# Fitting a nanobody to a helix and loop of an oxidase family protein

A surface made of alanines, prolines and aromatic rings, with charged side chains scattered among them, poses a double problem: a binder must cover the nonpolar atoms while replacing the hydrogen bonds that polar groups lose when water leaves. Here that surface spans a helix and neighbouring loops and strands of a pyridoxamine 5'-phosphate oxidase family protein from the Terrabacteria group. All structures and binding effects below come from computation, not experiment.

Target sequence: MILKRYGAPTPTRLDSVHTRGVTIERRSRRVSSDQLDRLARRLMNSSPLCSLATVWPGGRPHINHMYFAWGGPFEIVWISDTDSRHSRNLAAKPAAAITIYDSHQTWGRPDRGIQLFGTAGVVTGGAAEQAARAYSARFPYEPSGPDTYPFYRFRPREVKLFYERILGAGTLVSAKVTRDGLAWARTEVFI

Starting nanobody: QVQLQESGGGLVQPGGSLRLSCAASGSITFILSMGWYRQAPGKQREQVATINSVGNAEYADSVKGRFTISRDNAKNTVYLQMNSLKPEDTAVYYCNAFVLTKSGYVITSWGQGTQVTVSS

Co-folded model of the target and the binder:
């Protein structure tokens, strides 16, 4: 159980918000930036694949899988044909979300995963070189023929992560992305 | 925009050795990987060995233990040391590279190929 209920509760003095059979506690317990950084780095490395969410011009969601590399404050890089659906979506509207999770989790055992929210687009110059270095260090390359592709970069503004073995069951932590790493925003416990 | 020049092929007896070289030149910002592929008559091109920018290599099962790929990043050059050569290694060997060019795009470039013939 790691689903959170969307909707901003009115600030209250209560420790919990009760909704139809699910208890959500907003706790003041902070998670240090060092611990958030360590957990997020483990999550970024937990799979070579991510799922990218983009938006069609009419507002319809789109999702695709892609191999990715990463660096800096959790920036994600990949190569794509600019004519792909997700690339065309990003050219029109750069808002994006990415999720990375361990697809080999066993039902009933502690889960972990990370969701990242921000923007993405094509990179050039020094940013493209940085993307190429990260990508090359992570993946062997296979020839794709004569086609040419740019690097894309996703820059997160906010992350949400769960890491039940470390943070506890049903615990979701939100953080803002800063130049120096992650800054705790809130902790939600779903009971 | 990127040229690859292979050298080192030739005729060798079974059990012999050859060393292939491939130098990349042109509009290069960064070489993500280099590798060797081969194509025998009537067969599809197959991967032989690849090496990324930090030196991690992958090999086809048929050449493991006999072939070694290495890379000199300062010279933009990749090598293939081929030992214990067998008649079934006879093929045209192609170098390739995955390159970030100065225009900001990633391309794949191929060499013209060099013939390796293993025959008694």
């Amino acid at each position: 159980m790691i689903l959170k209920r969307y909707g901003a509760p009115t600030p209250t003095r209560l420790d919990s918000v009760h909704t139809r059979g699910v208890t959500i506690e907003r706790r003041s317990r902070r998670v240090s930036s060092d611990q958030l950084d360590r957990l997020a780095r483990r999550l970024m490395n937990s799979s070579p694949l991510c799922s990218l969410a983009t938006v069609w011009p009419g507002g319809r969601p789109h999702i695709n899988h892609m191999y990715f590399a990463w660096g800096g404050p959790f920036e994600i890089v990949w190569i794509s044909d600019t004519d792909s659906r997700h690339s065309r979506n990003l050219a029109a509207k750069p808002a994006a979300a990415i999720t990375i999770y361990d697809s080999h989790q066993t039902w009933g055992r502690p889960d972990r995963g990370i969701q990242l929210f921000g923007t993405a687009g094509v990179v050039t110059g020094g940013a493209a070189e940085q993307a190429a270095r990260a990508y090359s260090a992570r993946f062997p390359y296979e020839p794709s023929g004569p086609d040419t592709y740019p690097f894309y970069r996703f820059r997160p503004r906010e992350v949400k992560l769960f890491y039940e073995r470390i943070l506890g069951a049903g615990t979701l932590v939100s953080a803002k992305v800063t130049r120096d790493g992650l800054a705790w925003a809130r902790t939600e416990v779903f009971i | 925009q990127v040229q690859l020049q292979e050298s080192g092929g030739g005729l060798v007896q079974p059990g012999g050795s050859l060393r292939l070289s491939c130098a990349a030149s042109g509009s290069i910002t960064f070489i993500l990987s280099m590798g060797w592929y081969r194509q025998a008559p009537g067969k599809q091109r197959e991967q032989v060995a690849t090496i990324n920018s930090v030196g991690n290599a992958e090999y086809a099962d048929s050449v493991k233990g006999r072939f070694t790929i290495s890379r000199d990043n300062a010279k933009n050059t990749v090598y293939l040391q081929m030992n214990s050569l067998k008649p079934e290694d006879t093929a045209v060997y192609y170098c390739n590279a995955f390159v970030l060019t100065k225009s900001g795009y990633v391309i794949t470039s191929w060499g013209q190929g060099t013939q390796v013939t293993v025959s008694s």

Numbering is sequential along each chain and follows no antibody scheme. Each round mutates the working design, the best nanobody so far.

## Round 1

Ser53Tyr, Glu58Val and Val106Met alter a serine hydrogen-bonded to target Ser136, a glutamate resting on target Pro140, and a valine that touches target Phe151 and pairs with the Tyr149 backbone. Predicted affinity falls, and the starting design stays.

Met106 adds packing against target Ile79 and Tyr149, and Val58 still meets Pro140. Tyr53 bonds to target Arg133 but gives up the side-chain bond to Ser136, a loss that may outweigh the gains.

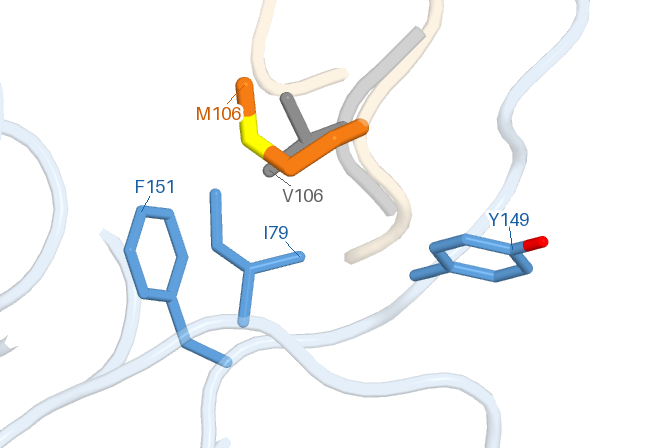
Val106Met, with the old side chain in gray, the new in orange, and target Ile79, Tyr149 and Phe151 in blue. Only one of the repeated predictions is pictured each time, with dashes for its possible hydrogen bonds; some don't hold up in repeat predictions, and the text doesn't count them.

## Round 2

Phe30Asp and Leu100Phe change two residues lying along the target helix, the first on Ala132, Arg133 and Ser136, the second on Ala128, Glu129 and Ala132. The pair is predicted to destabilize the complex severely and is dropped.

No reliable binding geometry emerges. Burying a carboxylate or crowding the helix with a ring could each be responsible.

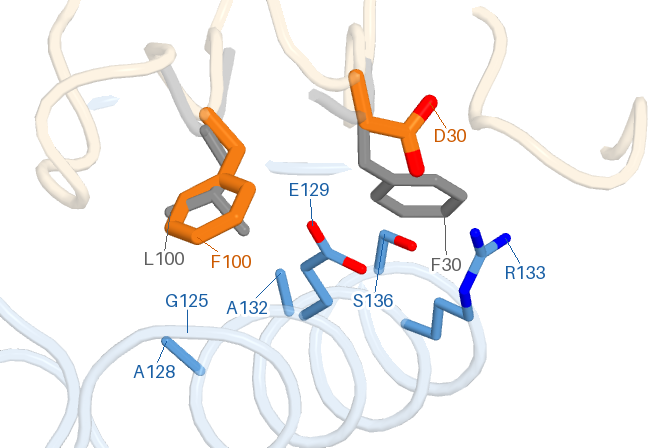
Leu100Phe and Phe30Asp beside target Ala128, Glu129, Ala132, Arg133 and Ser136.

## Round 3

Ser53Leu replaces the hydroxyl bonded to target Ser136, Phe98Val the ring against target Ile79 and Tyr141, and Val106Thr the side chain on target Phe151. Predicted affinity falls steeply, so none is kept.

The nanobody cannot be placed with confidence, plausibly because a hydrogen bond and nonpolar surface disappear together.

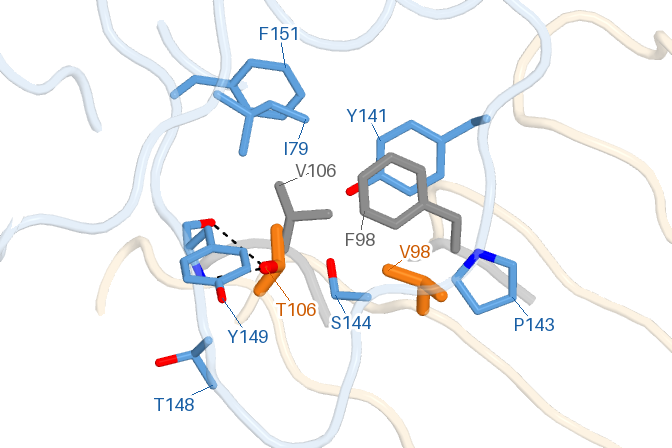
Val106Thr and Phe98Val near target Ile79, Tyr141, Tyr149 and Phe151.

## Round 4

Asn96Tyr and Thr108Gln both concern target Tyr141, which the asparagine grazes and the threonine hydrogen-bonds. Predicted affinity is essentially unchanged, and the working design stands.

Tyr96 only brushes target Glu142, while Gln108 bonds to the backbone of target Gly145. One polar contact appears to substitute for another.

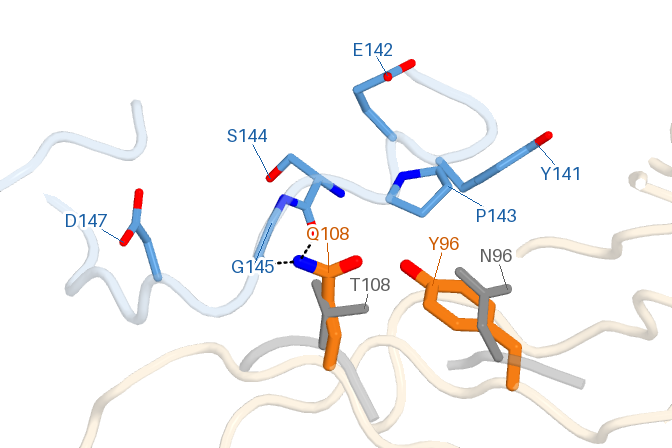
Thr108Gln and Asn96Tyr along target Tyr141 to Gly145.

## Round 5

Asn52Met, Val54Met and Phe98Asp change, respectively, the binder's hydrogen bond to the target Ser136 backbone, its contact with target Ala137, and its ring against target Ile79 and Tyr141. A large predicted loss of affinity rules them out.

No dependable complex is modelled. Methionine cannot reproduce the amide's bond, and a charge beside Ile79 is probably costly.

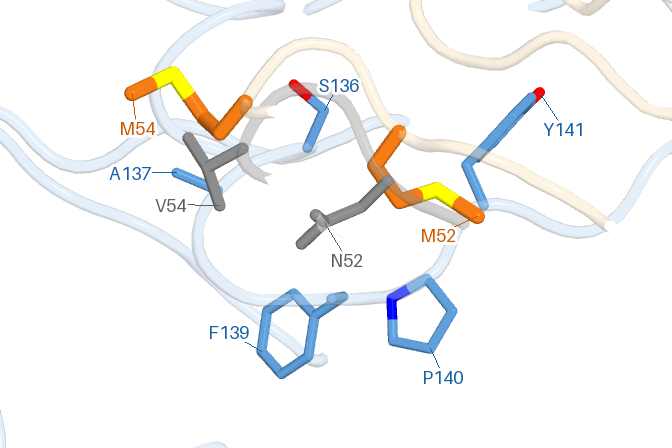
Asn52Met and Val54Met with target Ser136, Ala137 and Phe139.

## Round 6

Leu32Thr shortens a side chain seated on target Ala132, Ser136 and Phe151. With it come Ser33Thr, at the fringe of target Tyr141, and Glu58Gln, over target Pro140. The complex is predicted to be much less stable, and the set is discarded.

The binding mode becomes uncertain. Lost leucine packing is a reasonable suspect, although this round does not isolate it.

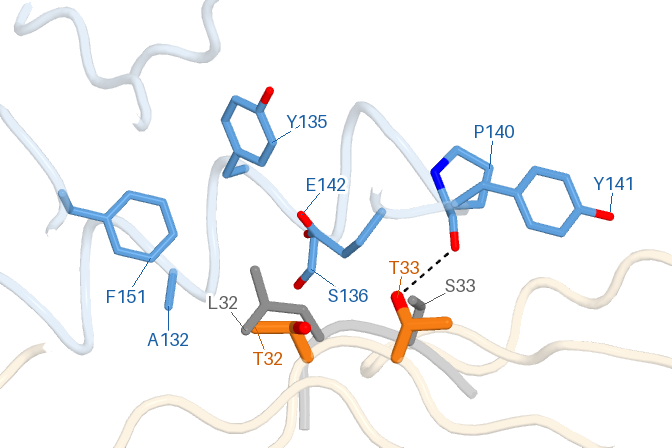
Leu32Thr and Ser33Thr among target Ala132, Ser136, Tyr141 and Phe151.

## Round 7

Phe98Val, Leu100Ile and Thr108Glu alter the ring on target Ile79 and Tyr141, the leucine on the target helix, and the hydroxyl bonded to Tyr141. Predicted affinity drops sharply, leaving the working design as it was.

No trustworthy arrangement results. Both variants containing Phe98Val fare badly, which suggests, without proving, that valine is too small here.

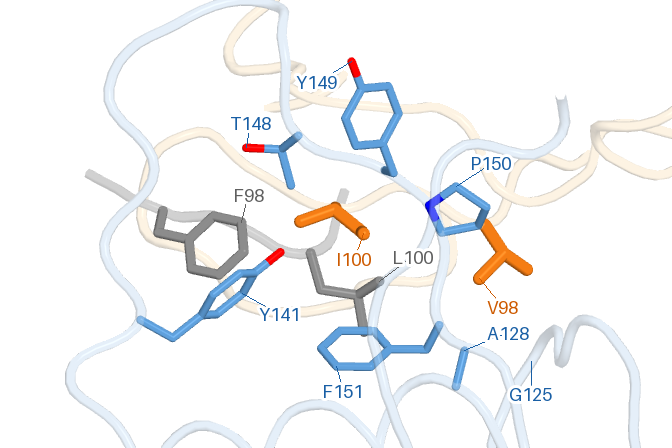
Leu100Ile and Phe98Val with target Ala128, Tyr141, Tyr149 and Phe151.

## Round 8

Thr29His and Glu58Trp put rings where the binder touches target Glu129 and Pro140, respectively. They are predicted to destabilize the complex and are not retained.

His29 gains a hydrogen bond to Glu129 and reaches target Gly125, whereas Trp58 finds no lasting partner. The bulky indole may be hard to accommodate, but the contacts do not clearly explain the decline.

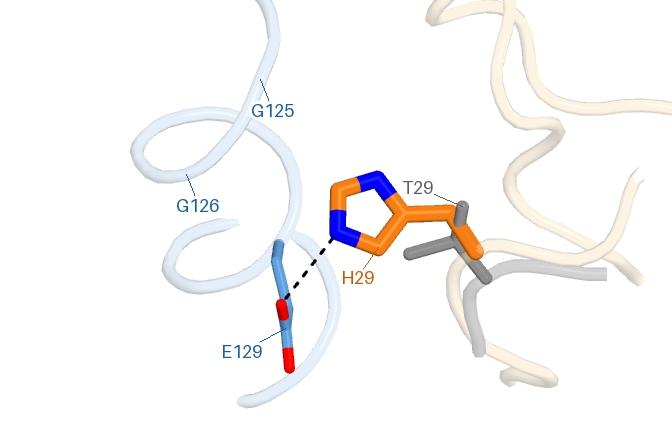
Thr29His beside target Gly125, Gly126 and Glu129.

## Round 9

Phe30Asp and Leu32Tyr replace two hydrophobic residues covering target Ala132 and Ser136, while Glu58Asp shortens the side chain on target Pro140. Predicted affinity falls far below that of the working design, which is retained.

The model settles on no convincing complex. As in round 2, aspartate may suit the helix face poorly, and tyrosine may also overfill the leucine's space.

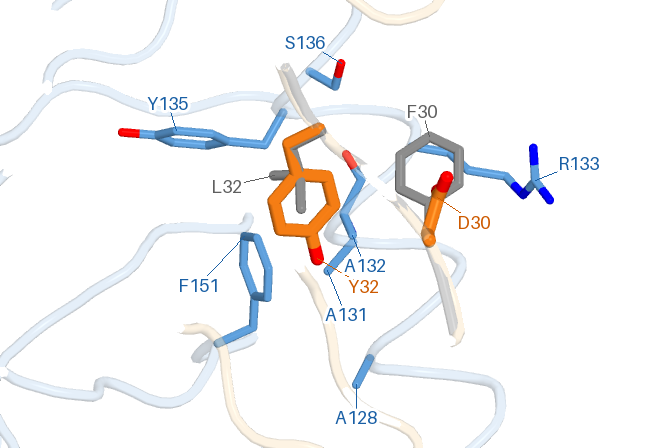
Leu32Tyr and Phe30Asp, laid onto the earlier design's pose, with target Ala132, Arg133, Tyr135, Ser136 and Phe151.

## Round 10

Thr29Asp, Thr50Ile and Ser53Asn change residues that lie against target Glu129, skim target Tyr141 and bond to target Ser136, respectively. Strong destabilization is predicted, and all three are dropped.

Without a credible geometry, explanations are tentative: Asp29 may repel Glu129, and asparagine may not match the serine's short hydrogen-bonding reach.

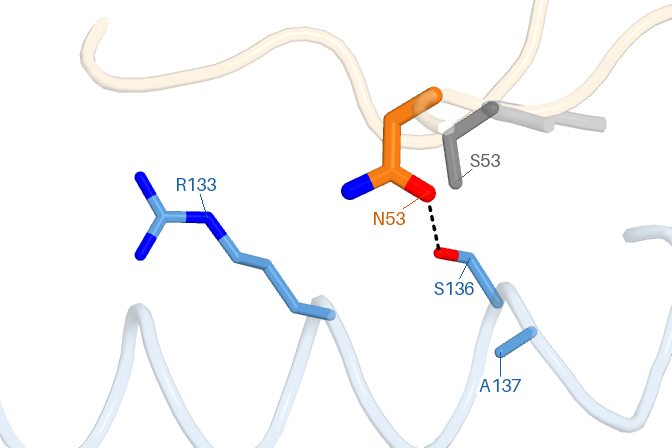
Ser53Asn near target Arg133, Ser136 and Ala137.

## Round 11

Tyr105Arg and Ile107Thr lie in the binder's CDR3, where the tyrosine covers target Thr148, Tyr149 and Pro150 and the isoleucine touches Thr148. Predicted affinity rises, and both mutations enter the working design.

Arg105 preserves that packing and adds a hydrogen bond to the Thr148 backbone, while Thr107 still touches Thr148. Binder Val106 gains packing on target Tyr149, and binder Leu100 takes over from Leu32 against target Phe151. The added bond and the resettled loop may both contribute.

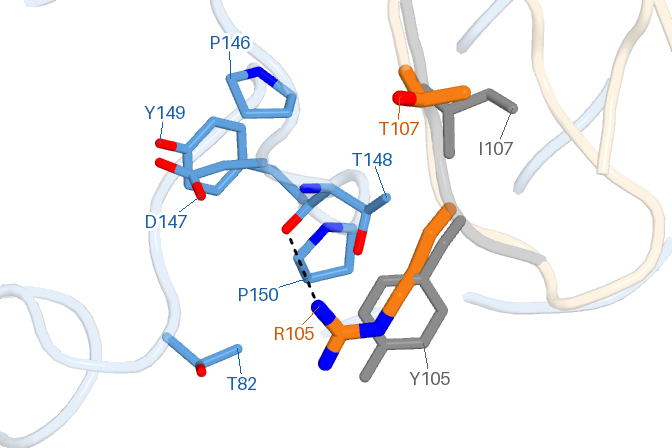
Tyr105Arg and Ile107Thr with target Thr148, Tyr149 and Pro150.

## Round 12

Glu58Asn, Arg105Lys and Val106Leu alter the contact with target Pro140, the new bond to target Thr148, and the packing on target Ile79, Tyr149 and Phe151. Together they lower predicted affinity and are set aside.

Asn58 scarcely reaches Pro140, and Lys105 retains only packing on Thr148. New backbone bonds form to target Asp147 and Thr148, but binder Leu100 leaves target Glu129 and cedes Phe151 to binder Leu32. The extra backbone pairing apparently cannot repay the lost side-chain contacts.

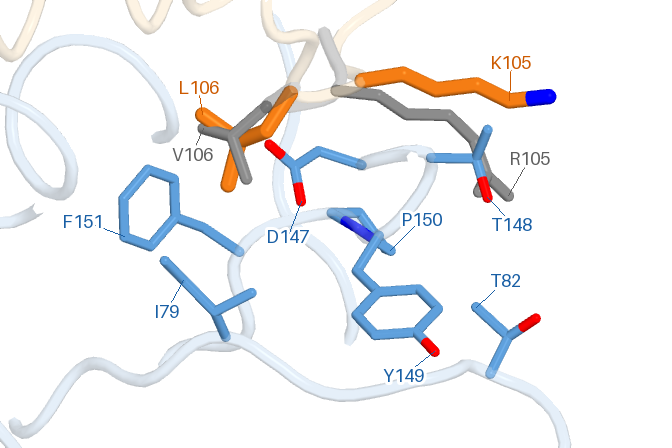
Val106Leu and Arg105Lys with target Ile79 and Asp147 to Phe151.

## Round 13

Ile51Asn and Glu58Asn change residues that respectively graze and rest on target Pro140. Phe98Tyr adds a hydroxyl to the ring now touching target Ile79 and Glu142. The combination is predicted to destabilize the complex and is not adopted.

Neither asparagine holds a contact, and Tyr98 meets target Ile79 and Pro143. Binder Leu32 and Ser53 lose their backbone bonds to target Ser136, suggesting a shift that loosens the hold on the helix.

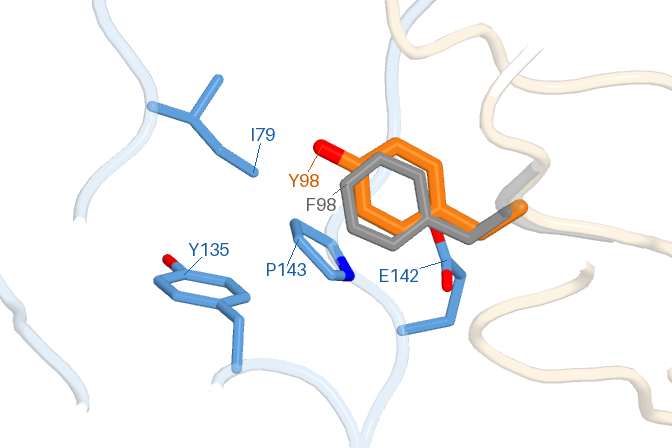
Phe98Tyr among target Ile79, Tyr135, Glu142 and Pro143.

## Round 14

Ser33Thr, Lys102Glu and Gly104Ser affect a serine grazing target Tyr141, a lysine without a steady partner, and a glycine skimming target Val123, Ala128 and Pro150. The set is predicted to stabilize the complex, and all three are carried forward.

Ser104 meets target Thr124 and hydrogen-bonds to the Gly125 backbone. Thr33 brushes target Phe139 through Tyr141, and Glu102 remains unengaged. The serine's bond is the most visible explanation, though the three effects cannot be separated.

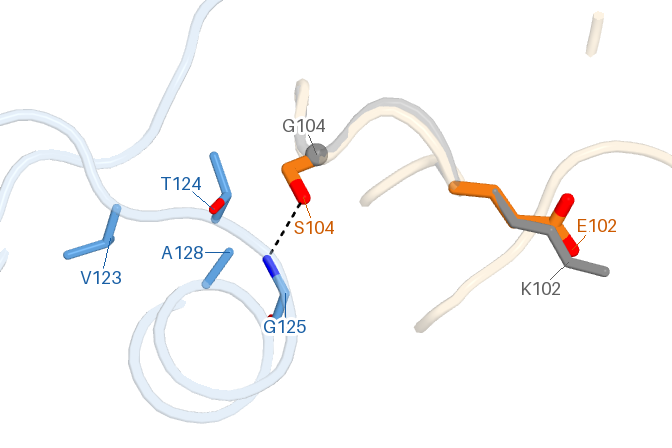
Gly104Ser and Lys102Glu with target Val123, Thr124, Gly125 and Ala128.

## Round 15

Ile31Val trims a residue with no persistent target contact, and Asn56Gln lengthens one just reaching target Ala137. Predicted affinity holds level, and neither is kept.

Val31 stays free and Gln56 remains marginal, so these positions probably contribute little.

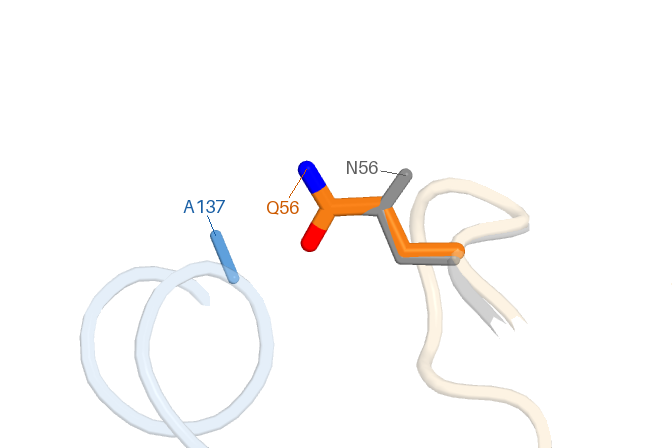
Asn56Gln beside target Ala137.

## Round 16

Ile31Val and Thr101Leu change two unengaged residues, while Glu58Val replaces the glutamate on target Pro140. No appreciable change in stability is predicted, and the working design remains.

Val31 still has no partner, Leu101 grazes target Thr148, and Val58 loses Pro140. That contact therefore seems dispensable, making its loss a weak explanation for earlier declines.

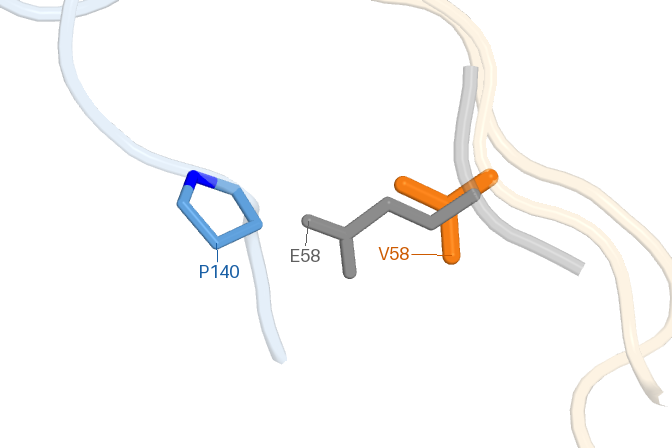
Glu58Val with target Pro140.

## What the target asks of a binder

The best design is that of round 14, carrying Ser33Thr, Lys102Glu, Gly104Ser, Tyr105Arg and Ile107Thr. Its predicted affinity is far above that of the start, and its interface is modelled with confidence.

Final nanobody: QVQLQESGGGLVQPGGSLRLSCAASGSITFILTMGWYRQAPGKQREQVATINSVGNAEYADSVKGRFTISRDNAKNTVYLQMNSLKPEDTAVYYCNAFVLTESSRVTTSWGQGTQVTVSS

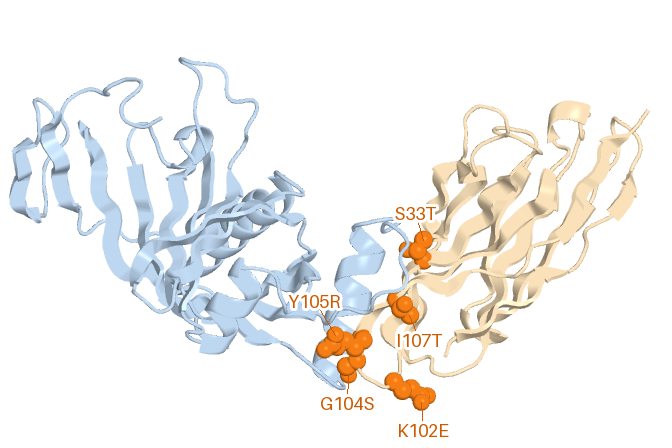
The final complex, with the target pale blue, the binder pale orange, and side chains that differ from the start as orange spheres.

The predictions favor a hydrophobic centre, with binder Phe30, Leu32 and Leu100 covering the target helix around Ala132, binder Phe98 and Val106 meeting target Ile79, and Leu100 and Val106 sharing target Phe151. Around it they favor well-placed hydrogen bonds: compact polar residues at binder positions 52 and 53 for target Ser136, serine at 104 for the target Gly125 backbone, and arginine at 105 for the target Thr148 backbone, with threonine nearby at 107.

Binder positions 31, 56, 58 and 108 appear to tolerate some change. The predictions disfavor variants that put acids at 30 or 98, resize the central hydrophobic side chains, replace Ser53 or exchange Arg105 for lysine. Because mutations always come in groups, each of these preferences remains an inference.